Changing a nanobody against a bacterial winged helix protein

Target, a bacterial winged helix DNA-binding domain-containing protein: MVVNLFQNFNKAFESKVRLGIMSILMVNDNVDFSTLKDLLQVTDGNLASHSKALEELNYIKISKQFIGKKPNTTYEATEIGKKAFADHLNSLELLLKSNK

Starting nanobody, numbered sequentially rather than by an antibody scheme: EVQLVESGGGLVQPGGSLRLSCAASGRITSDDLMAWYRQAPGKGRELVAGIGALGGTQYADSVKGRFTISRDNAKNTLYLQMNSLRPEDTAVYYCAAVIDADDDDEDSDGGFTLYWGQGTLVTVSS

Modelled complex:
């Protein structure tokens, strides 16, 4: 029997930044740009490009609005993104178990 | 480069209407948040109306029900329809575009760069 150690690996989560974004959004319903950037300790452009990649996969929703007179960007995981992240975690658990 | 050019300002009587236009050029798309701001003499700039990628709009309480923001993506143009104008609406009106930071940007306030037009004067007086 041949075990595929990389079965169901999701390439979207091979980036530590995209993995971190999803990890934060799995447990927080609506996070703004500044909070997400501070938690991840990345540059503005790095956060913007990685979050755009997740949005293109429909894993997150990016909302832009005004709070008072200032622009504001917020992020939340979609149900599709939550499932994709959960499936990825399950794949990692299966990998650990198959190497015993 | 992003450029924003406002037009349509002028002198109008109380109760009148004006339609402001903002021609956008460069890499502004329907995904970008855009807005109208205004600055009355002796006051700071205030948000008048904003419009987002999903067509969601926001209005200052002072203009709600009288002003309508819209965009024509085919023409890359932002509009502000101003009805029932009052003397207190007198101000310089600015078009603004909110452009997301790119990969090479240094830290910015909130992850965007705000681009401004030169403004168009609206005077509401008899």
């Amino acid at each position: 029997m041949v075990v595929n150690l990389f079965q169901n690996f999701n390439k979207a989560f091979e980036s530590k930044v995209r993995l971190g974004i999803m990890s934060i959004l799995m447990v927080n319903d609506n996070v703004d740009f500044s909070t997400l950037k501070d938690l991840l300790q990345v540059t503005d452009g790095n956060l913007a490009s990685h979050s755009k990649a997740l949005e293109e996969l429909n894993y997150i929703k990016i909302s832009k609005q005004f709070i008072g007179k200032k622009p504001n960007t917020t992020y939340e995981a979609t149900e599709i993104g939550k499932k994709a992240f959960a499936d990825h975690l399950n794949s990692l658990e299966l990998l650990l178990k198959s190497n015993k | 480069e992003v450029q924003l050019v406002e037009s349509g300002g002028g002198l109008v009587q109380p109760g009148g209407s004006l339609r402001l236009s903002c021609a956008a050029s460069g890499r502004i798309t329907s995904d970008d948040l855009m807005a109208w701001y205004r600055q009355a003499p002796g006051k700071g700039r205030e948000l008048v109306a904003g419009i987002g990628a999903l067509g969601g709009t926001q209005y200052a309480d002072s203009v709600k029900g009288r002003f309508t923001i819209s965009r024509d993506n085919a023409k890359n143009t932002l509009y502000l329809q101003m009805n029932s104008l009052r003397p207190e609406d007198t101000a310089v009106y600015y078009c603004a575009a909110v452009i997301d930071a790119d990969d090479d940007d240094e830290d910015s306030d909130g992850g965007f760069t705000l681009y401004w037009g030169q403004g168009t004067l609206v005077t509401v007086s008899s």

Nothing here is measured: all structures and outcomes are computed predictions.

Step 1. Binder Asp103 and Ser108 hydrogen-bond to target Ser49 and Asp44, respectively, and binder Asp109 grazes target Lys70. Could p.Asp103Ser, p.Ser108Tyr and p.Asp109Tyr boost binding? Result: No, predicted binding falls, so the starting design remains the reference, the best design so far. The variant has no reliable placement on the target, perhaps because two hydrogen-bonding side chains in the CDR3 loop are replaced at once.

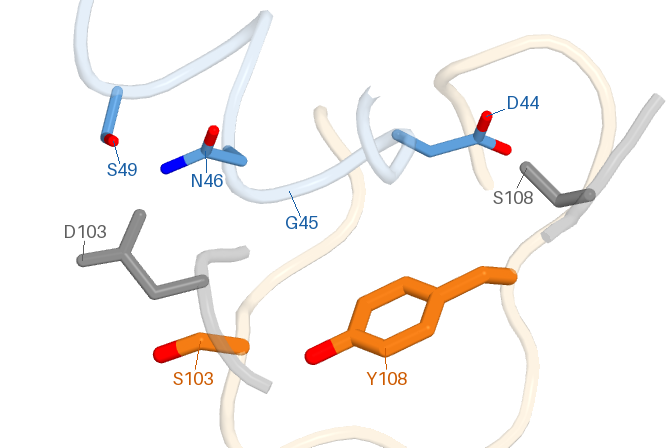
Changes p.Ser108Tyr and p.Asp103Ser laid onto the earlier pose near target Asp44 and Ser49, with old side chains gray, new ones orange and target residues blue. In every panel, a dashed line is a polar contact in that particular model; some don't hold up in repeat predictions, and the text doesn't count them.

Step 2. Binder Ala53 has no lasting contact, while its Ala101 rests on target Asp44 and its Asp103 bonds to target Ser49. Could p.Ala53Pro, p.Ala101Pro and p.Asp103Glu weaken the interaction? Result: Unlikely; they are predicted to strengthen it, and all three enter the reference. Pro53 meets target Lys64, Pro101 covers target Asp44 and Ala48, and Glu103 loses the hydrogen bond. The prolines may stiffen their loops while adding contact, though no change is tested alone.

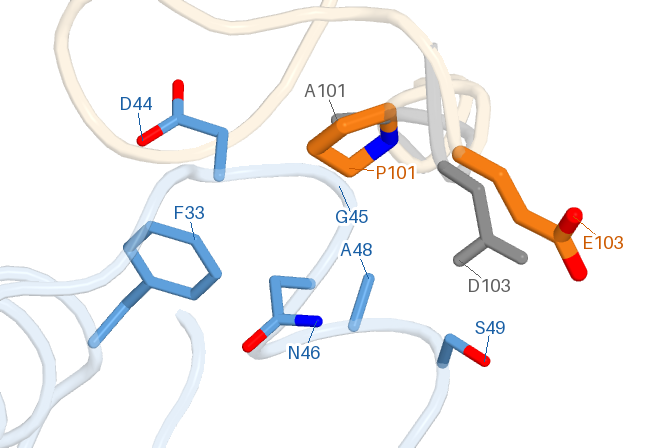
Changes p.Ala101Pro and p.Asp103Glu near target Asp44, Ala48 and Ser49.

Step 3. Binder Gln58, in CDR2, lies against target Phe66 and hydrogen-bonds to its backbone; binder Gly110 skims target Phe33 and Ser34. If the reference acquires p.Gln58Asn and p.Gly110Asp, which way does binding move? Result: Downward, by prediction; neither is kept. Asn58 bonds to the backbone of target Gly68 instead, and packing on target Lys69, Lys70 and Pro71 thins. The shorter amide may not reach its old partner.

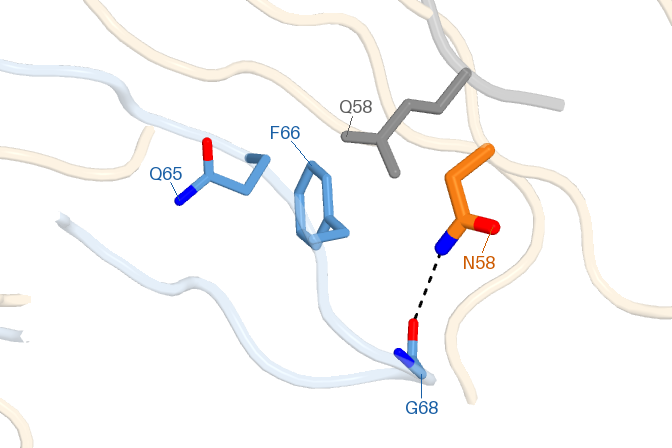
Change p.Gln58Asn near target Phe66 and Gly68.

Step 4. Binder Gly110 and Gly111 only brush the target, around its Phe33. What is the expected effect of p.Gly110Ile and p.Gly111Leu? Result: Binding is expected to diminish greatly, and the reference stands. No dependable complex emerges. The loop may need flexibility at 111 or dislike a branched residue at 110.

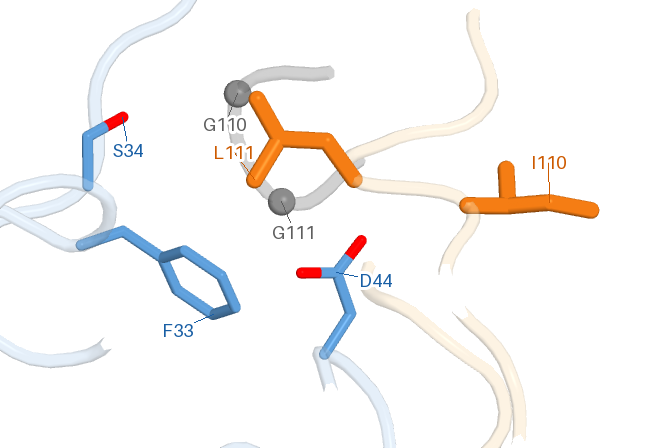
Changes p.Gly111Leu and p.Gly110Ile near target Phe33, Ser34 and Asp44.

Step 5. Binder Pro53 sits against target Lys64, binder Phe112 against target Lys70 and Pro71, and binder Asp105 grazes target Thr43 and Gly45. Is a variant with p.Pro53Thr, p.Asp105Glu and p.Phe112Tyr predicted to bind more strongly? Result: No, far more weakly by prediction, and it is dropped. Its placement is uncertain; losing the proline ring or adding a hydroxyl to a packed aromatic could be responsible.

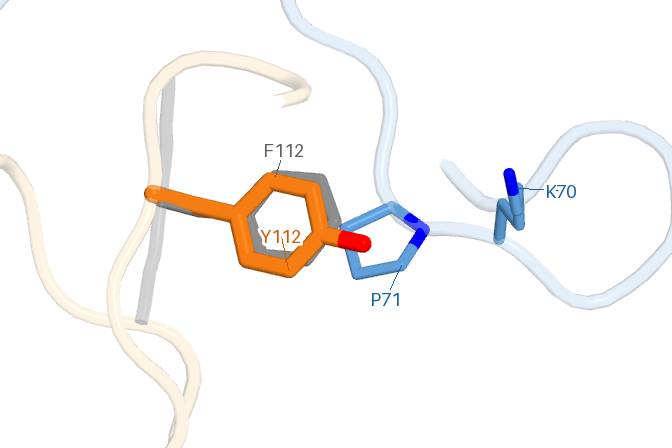
Change p.Phe112Tyr near target Lys70 and Pro71.

Step 6. Binder Asp102 just reaches target Gly45, as binder Gly110 does target Phe33 and Ser34. Could p.Asp102Gln and p.Gly110Tyr boost binding? Result: No, predicted binding stays about level, and the reference is unchanged. Neither new residue holds a contact, and binder Phe112 leaves target Lys70. Position 110 apparently can tolerate bulk.

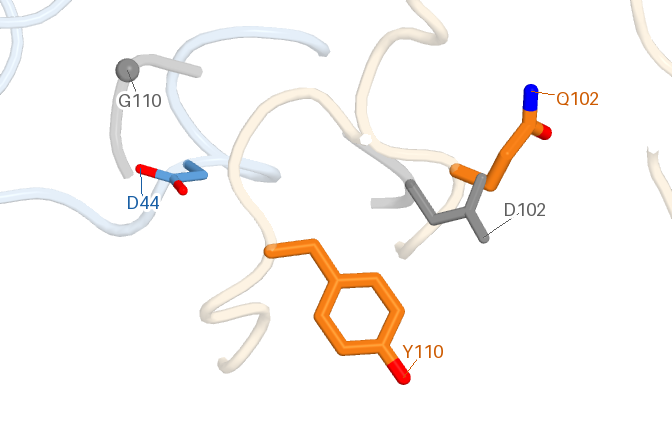
Changes p.Gly110Tyr and p.Asp102Gln with target Asp44, the old binder laid onto the new pose.

Step 7. Binder Leu33, in CDR1, nestles among target Lys64, Gln65, Phe66 and Pro71; binder Glu106 skims target Asp44. Could p.Leu33Trp and p.Glu106Gln weaken the interaction? Result: Yes, the predicted weakening is large, and both are discarded. The variant finds no convincing position. Tryptophan plausibly overfills the leucine's space, although the lost charge may also matter.

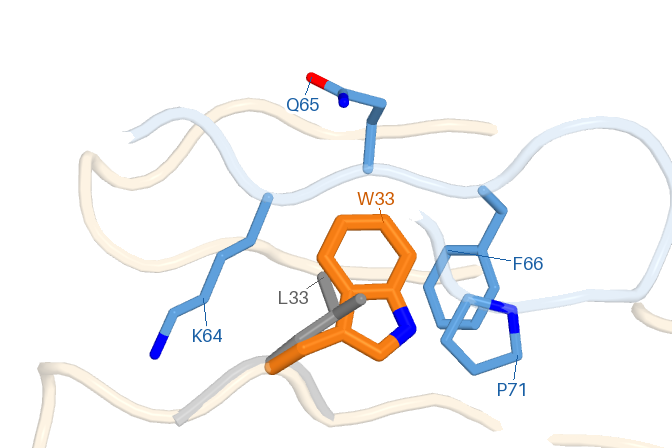
Change p.Leu33Trp laid onto the earlier pose near target Lys64, Phe66 and Pro71.

Step 8. Binder Pro101 rests on target Asp44 and Ala48, while binder Gly110 brushes target Phe33 and Ser34. With p.Pro101Trp and p.Gly110Phe, where does binding go? Result: Sharply downward in the prediction, so the reference holds. No trustworthy arrangement appears. Since position 110 accepts tyrosine in step 6, the bulky Trp101 is the likelier cause.

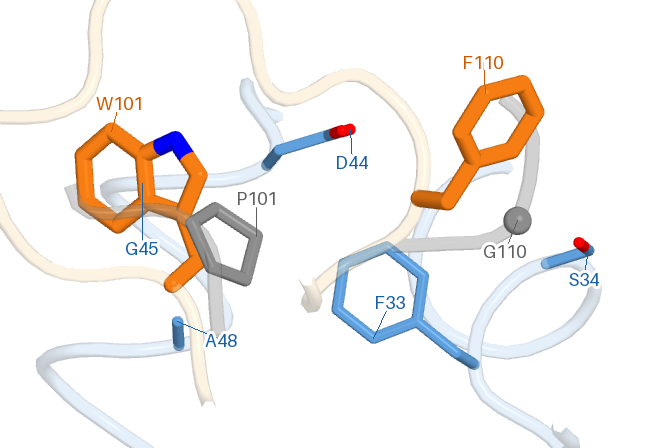
Changes p.Pro101Trp and p.Gly110Phe near target Phe33, Asp44 and Ala48.

Step 9. Binder Leu33 and Gln58 both contact target Phe66, and binder Glu106 grazes target Asp44. What should p.Leu33Met, p.Gln58Asn and p.Glu106Asp do to binding? Result: They are expected to diminish it and are not kept. Met33 retains the leucine's partners and Asp106 meets target Thr43, but Asn58 lacks the backbone hydrogen bond. That loss, with reduced packing on target Lys69 and Pro71, may explain the decline.

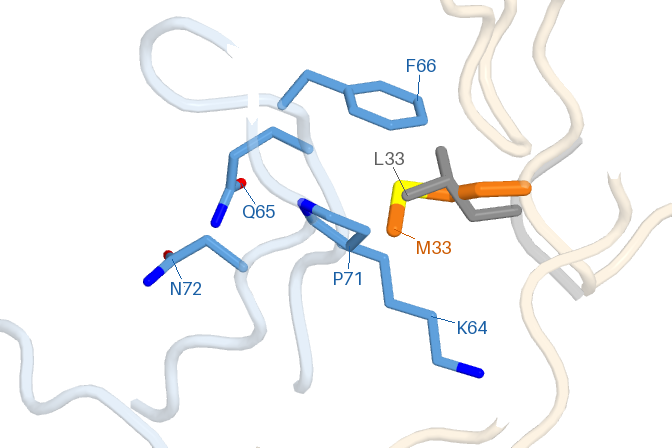
Change p.Leu33Met near target Lys64, Gln65, Phe66 and Pro71.

Step 10. Binder Pro101 lies against target Asp44, to which binder Ser108 hydrogen-bonds through both backbone and side chain. Is a variant with p.Pro101His and p.Ser108Asn predicted to bind more strongly? Result: No, its computed binding is weaker, and it is set aside. It cannot be placed reliably; larger side chains may crowd the fit around target Asp44.

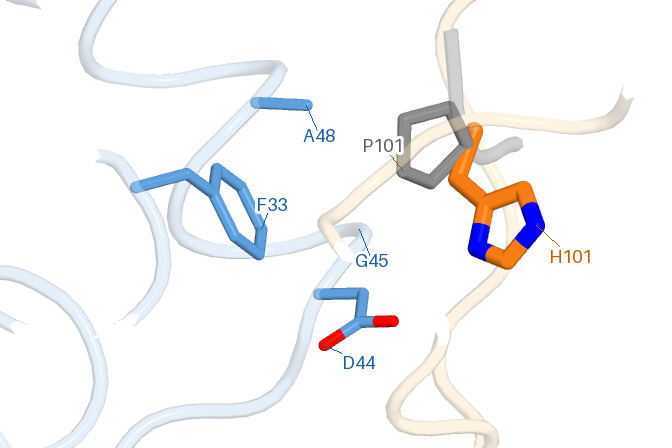
Change p.Pro101His near target Asp44, Gly45 and Ala48.

Step 11. Binder Gln58 bonds to the backbone of target Phe66, and binder Glu106 hardly reaches target Asp44. Could p.Gln58Asn and p.Glu106Asp boost binding with Leu33 left intact? Result: No, predicted binding drops, and the reference stays. Asp106 gains a salt bridge to target Lys37 and a hydrogen bond to the backbone of target Asp44, but sits near that residue's negative charge. The contact losses of step 9 recur without methionine, casting suspicion on Asn58, which step 3 also contains.

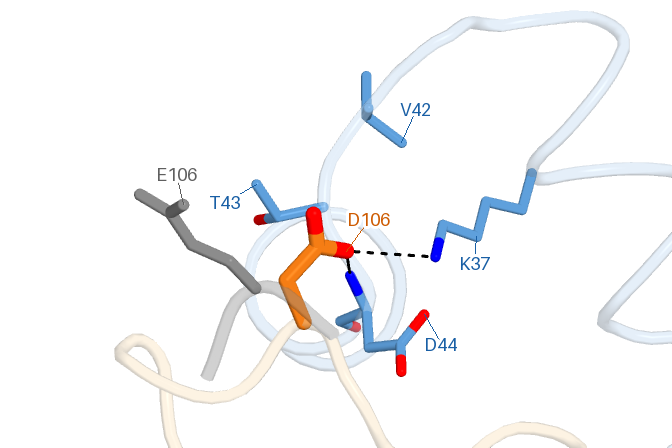
Change p.Glu106Asp near target Lys37, Thr43 and Asp44.

Step 12. Binder Pro101 covers target Asp44 and Ala48; binder Asp105 skims target Thr43 and Gly45. Could p.Pro101Met and p.Asp105His weaken the interaction? Result: Yes, severely, according to the prediction; neither is retained. No clear binding geometry emerges, consistent with position 101 needing a compact residue, though His105 may contribute.

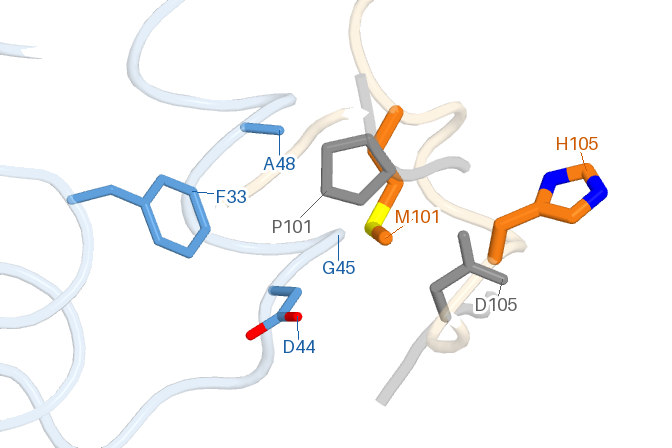
Changes p.Pro101Met and p.Asp105His near target Asp44, Gly45 and Ala48.

Step 13. Binder Ile28 in CDR1 and Gly56 in CDR2 make no persistent target contact. If the reference takes on p.Ile28Val and p.Gly56Lys, which way does binding move? Result: Upward, by prediction, and both are carried forward. Neither new residue holds a contact, so the contacts do not explain the gain.

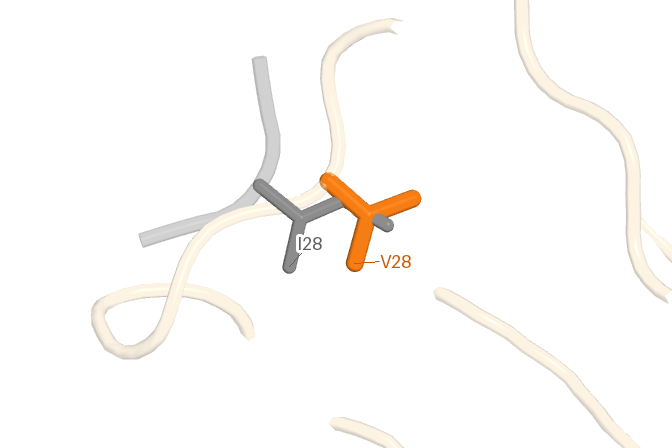
Change p.Ile28Val, with no target residue close enough to draw.

Step 14. Binder Val98 and Phe112 press on target Pro71, and binder Pro101 on target Asp44 and Ala48. What effect is expected from p.Val98Tyr, p.Pro101Glu and p.Phe112Tyr? Result: Binding is expected to diminish greatly, and all are dropped. The variant's position is unresolved. Glu101 might be repelled by target Asp44, and the tyrosine hydroxyls may suit the nonpolar patch poorly.

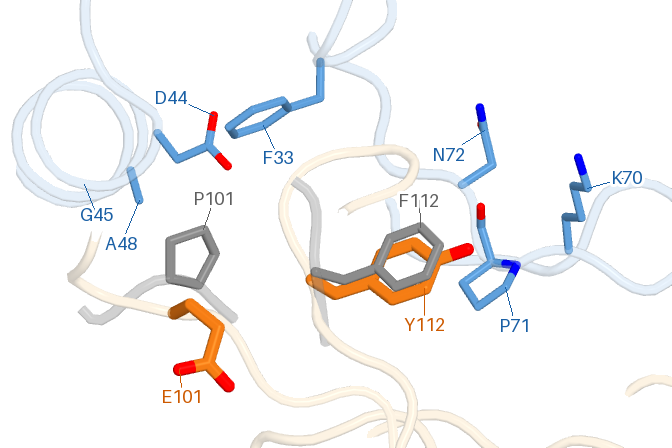
Changes p.Pro101Glu and p.Phe112Tyr laid onto the earlier pose near target Asp44 and Pro71.

Step 15. Binder Gly50 lightly touches target Phe66, as binder Glu106 does target Asp44. Is a variant with p.Gly50Met and p.Glu106His predicted to bind more strongly? Result: No, modelled binding is weaker, and the reference remains. The nanobody docks differently, with Met50 on target Leu39 and His106 lacking a regular partner. Methionine may not fit beside target Phe66.

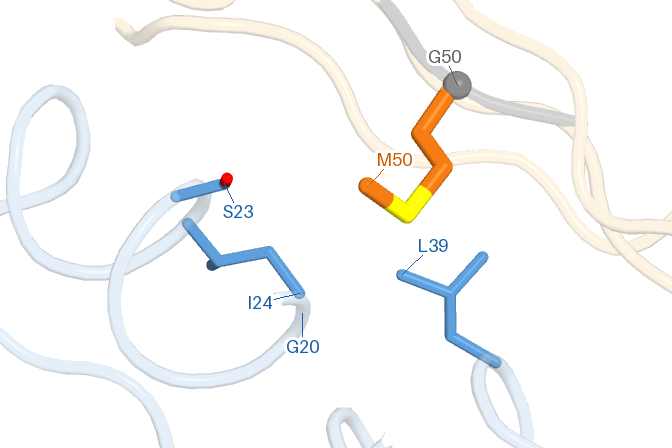
Change p.Gly50Met near target Ile24 and Leu39, the old binder laid onto the new pose.

Step 16. Binder Val98 rests on target Pro71, and binder Gly110 grazes target Phe33 and Ser34. Could p.Val98Phe and p.Gly110Asn boost binding? Result: Yes, predicted binding rises, giving a new reference. Phe98 spans target Phe66 and Pro71, and Asn110 hydrogen-bonds to the latter's backbone; either could help. Binder Asp32 also gains a salt bridge to target Lys64, while binder Ala35 and Leu47 leave target Phe66 and binder Tyr37 loses its bond to target Lys69.

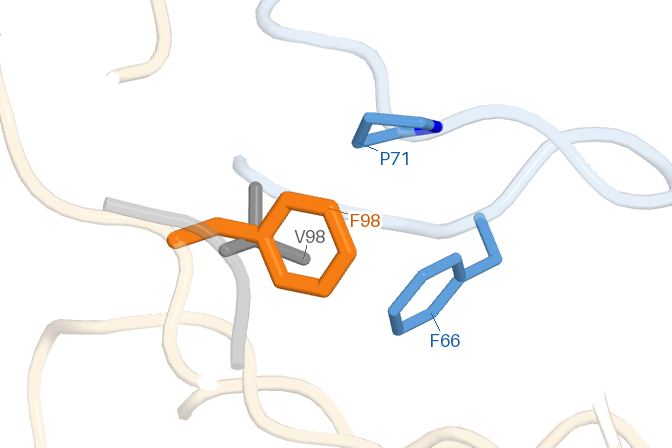
Change p.Val98Phe near target Phe66 and Pro71.

Step 17. Binder Asp107 brushes target Asp44, and binder Leu114 now has no stable contact. Could p.Asp107Tyr and p.Leu114His weaken the interaction? Result: Unlikely; they are predicted to strengthen it, and both are kept. Tyr107 only skims target Lys37 and Asp44, while His114 settles on target Pro71. Binder Ala35 and Tyr37 regain their contacts, and its Asp32 loses the salt bridge. Less negative charge near target Asp44, the histidine's packing, or both may account for the gain.

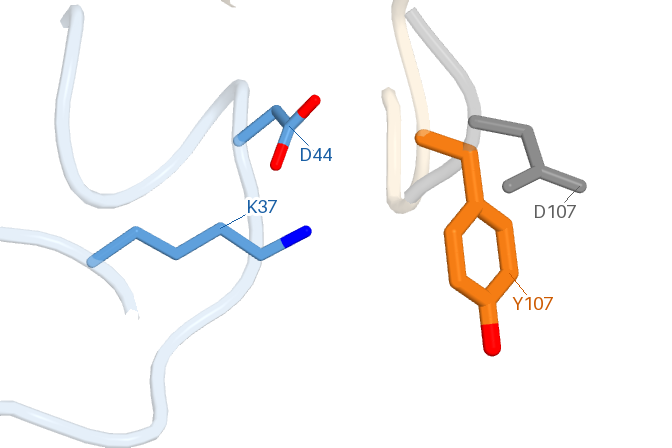
Change p.Asp107Tyr near target Lys37 and Asp44.

The step 17 design is the best overall, predicted to be far better than the start, with moderate confidence in its interface.

Its sequence: EVQLVESGGGLVQPGGSLRLSCAASGRVTSDDLMAWYRQAPGKGRELVAGIGPLGKTQYADSVKGRFTISRDNAKNTLYLQMNSLRPEDTAVYYCAAFIDPDEDDEYSDNGFTHYWGQGTLVTVSS

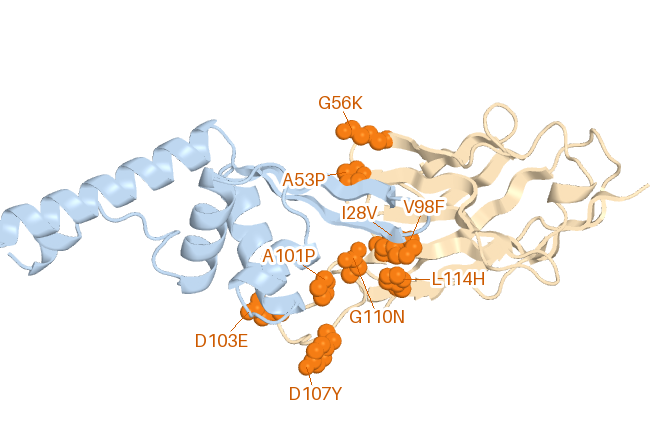
The final complex, target pale blue and binder pale orange, with side chains that differ from the start as orange spheres.

The predictions favor a binder that covers target Phe66 and Pro71 with nonpolar and ring-shaped side chains: its Leu33, Ala35, Leu47, Phe98, Phe112 and His114. Around them, binder Tyr37, Gln58 and Asn110 supply hydrogen bonds to the target's backbone, while binder Pro53 and the acidic Asp100 engage target Lys64. At target Asp44, they favor a compact Pro101 and a small, hydrogen-bonding Ser108 on the binder, perhaps with no acid at 107.

Because the changes come in groups, what to avoid is inferred. The predictions disfavor large residues at binder positions 50, 101 and 108, tryptophan at 33, a shortened amide at 58, tyrosine at 112, and paired branched hydrophobic residues at 110 and 111.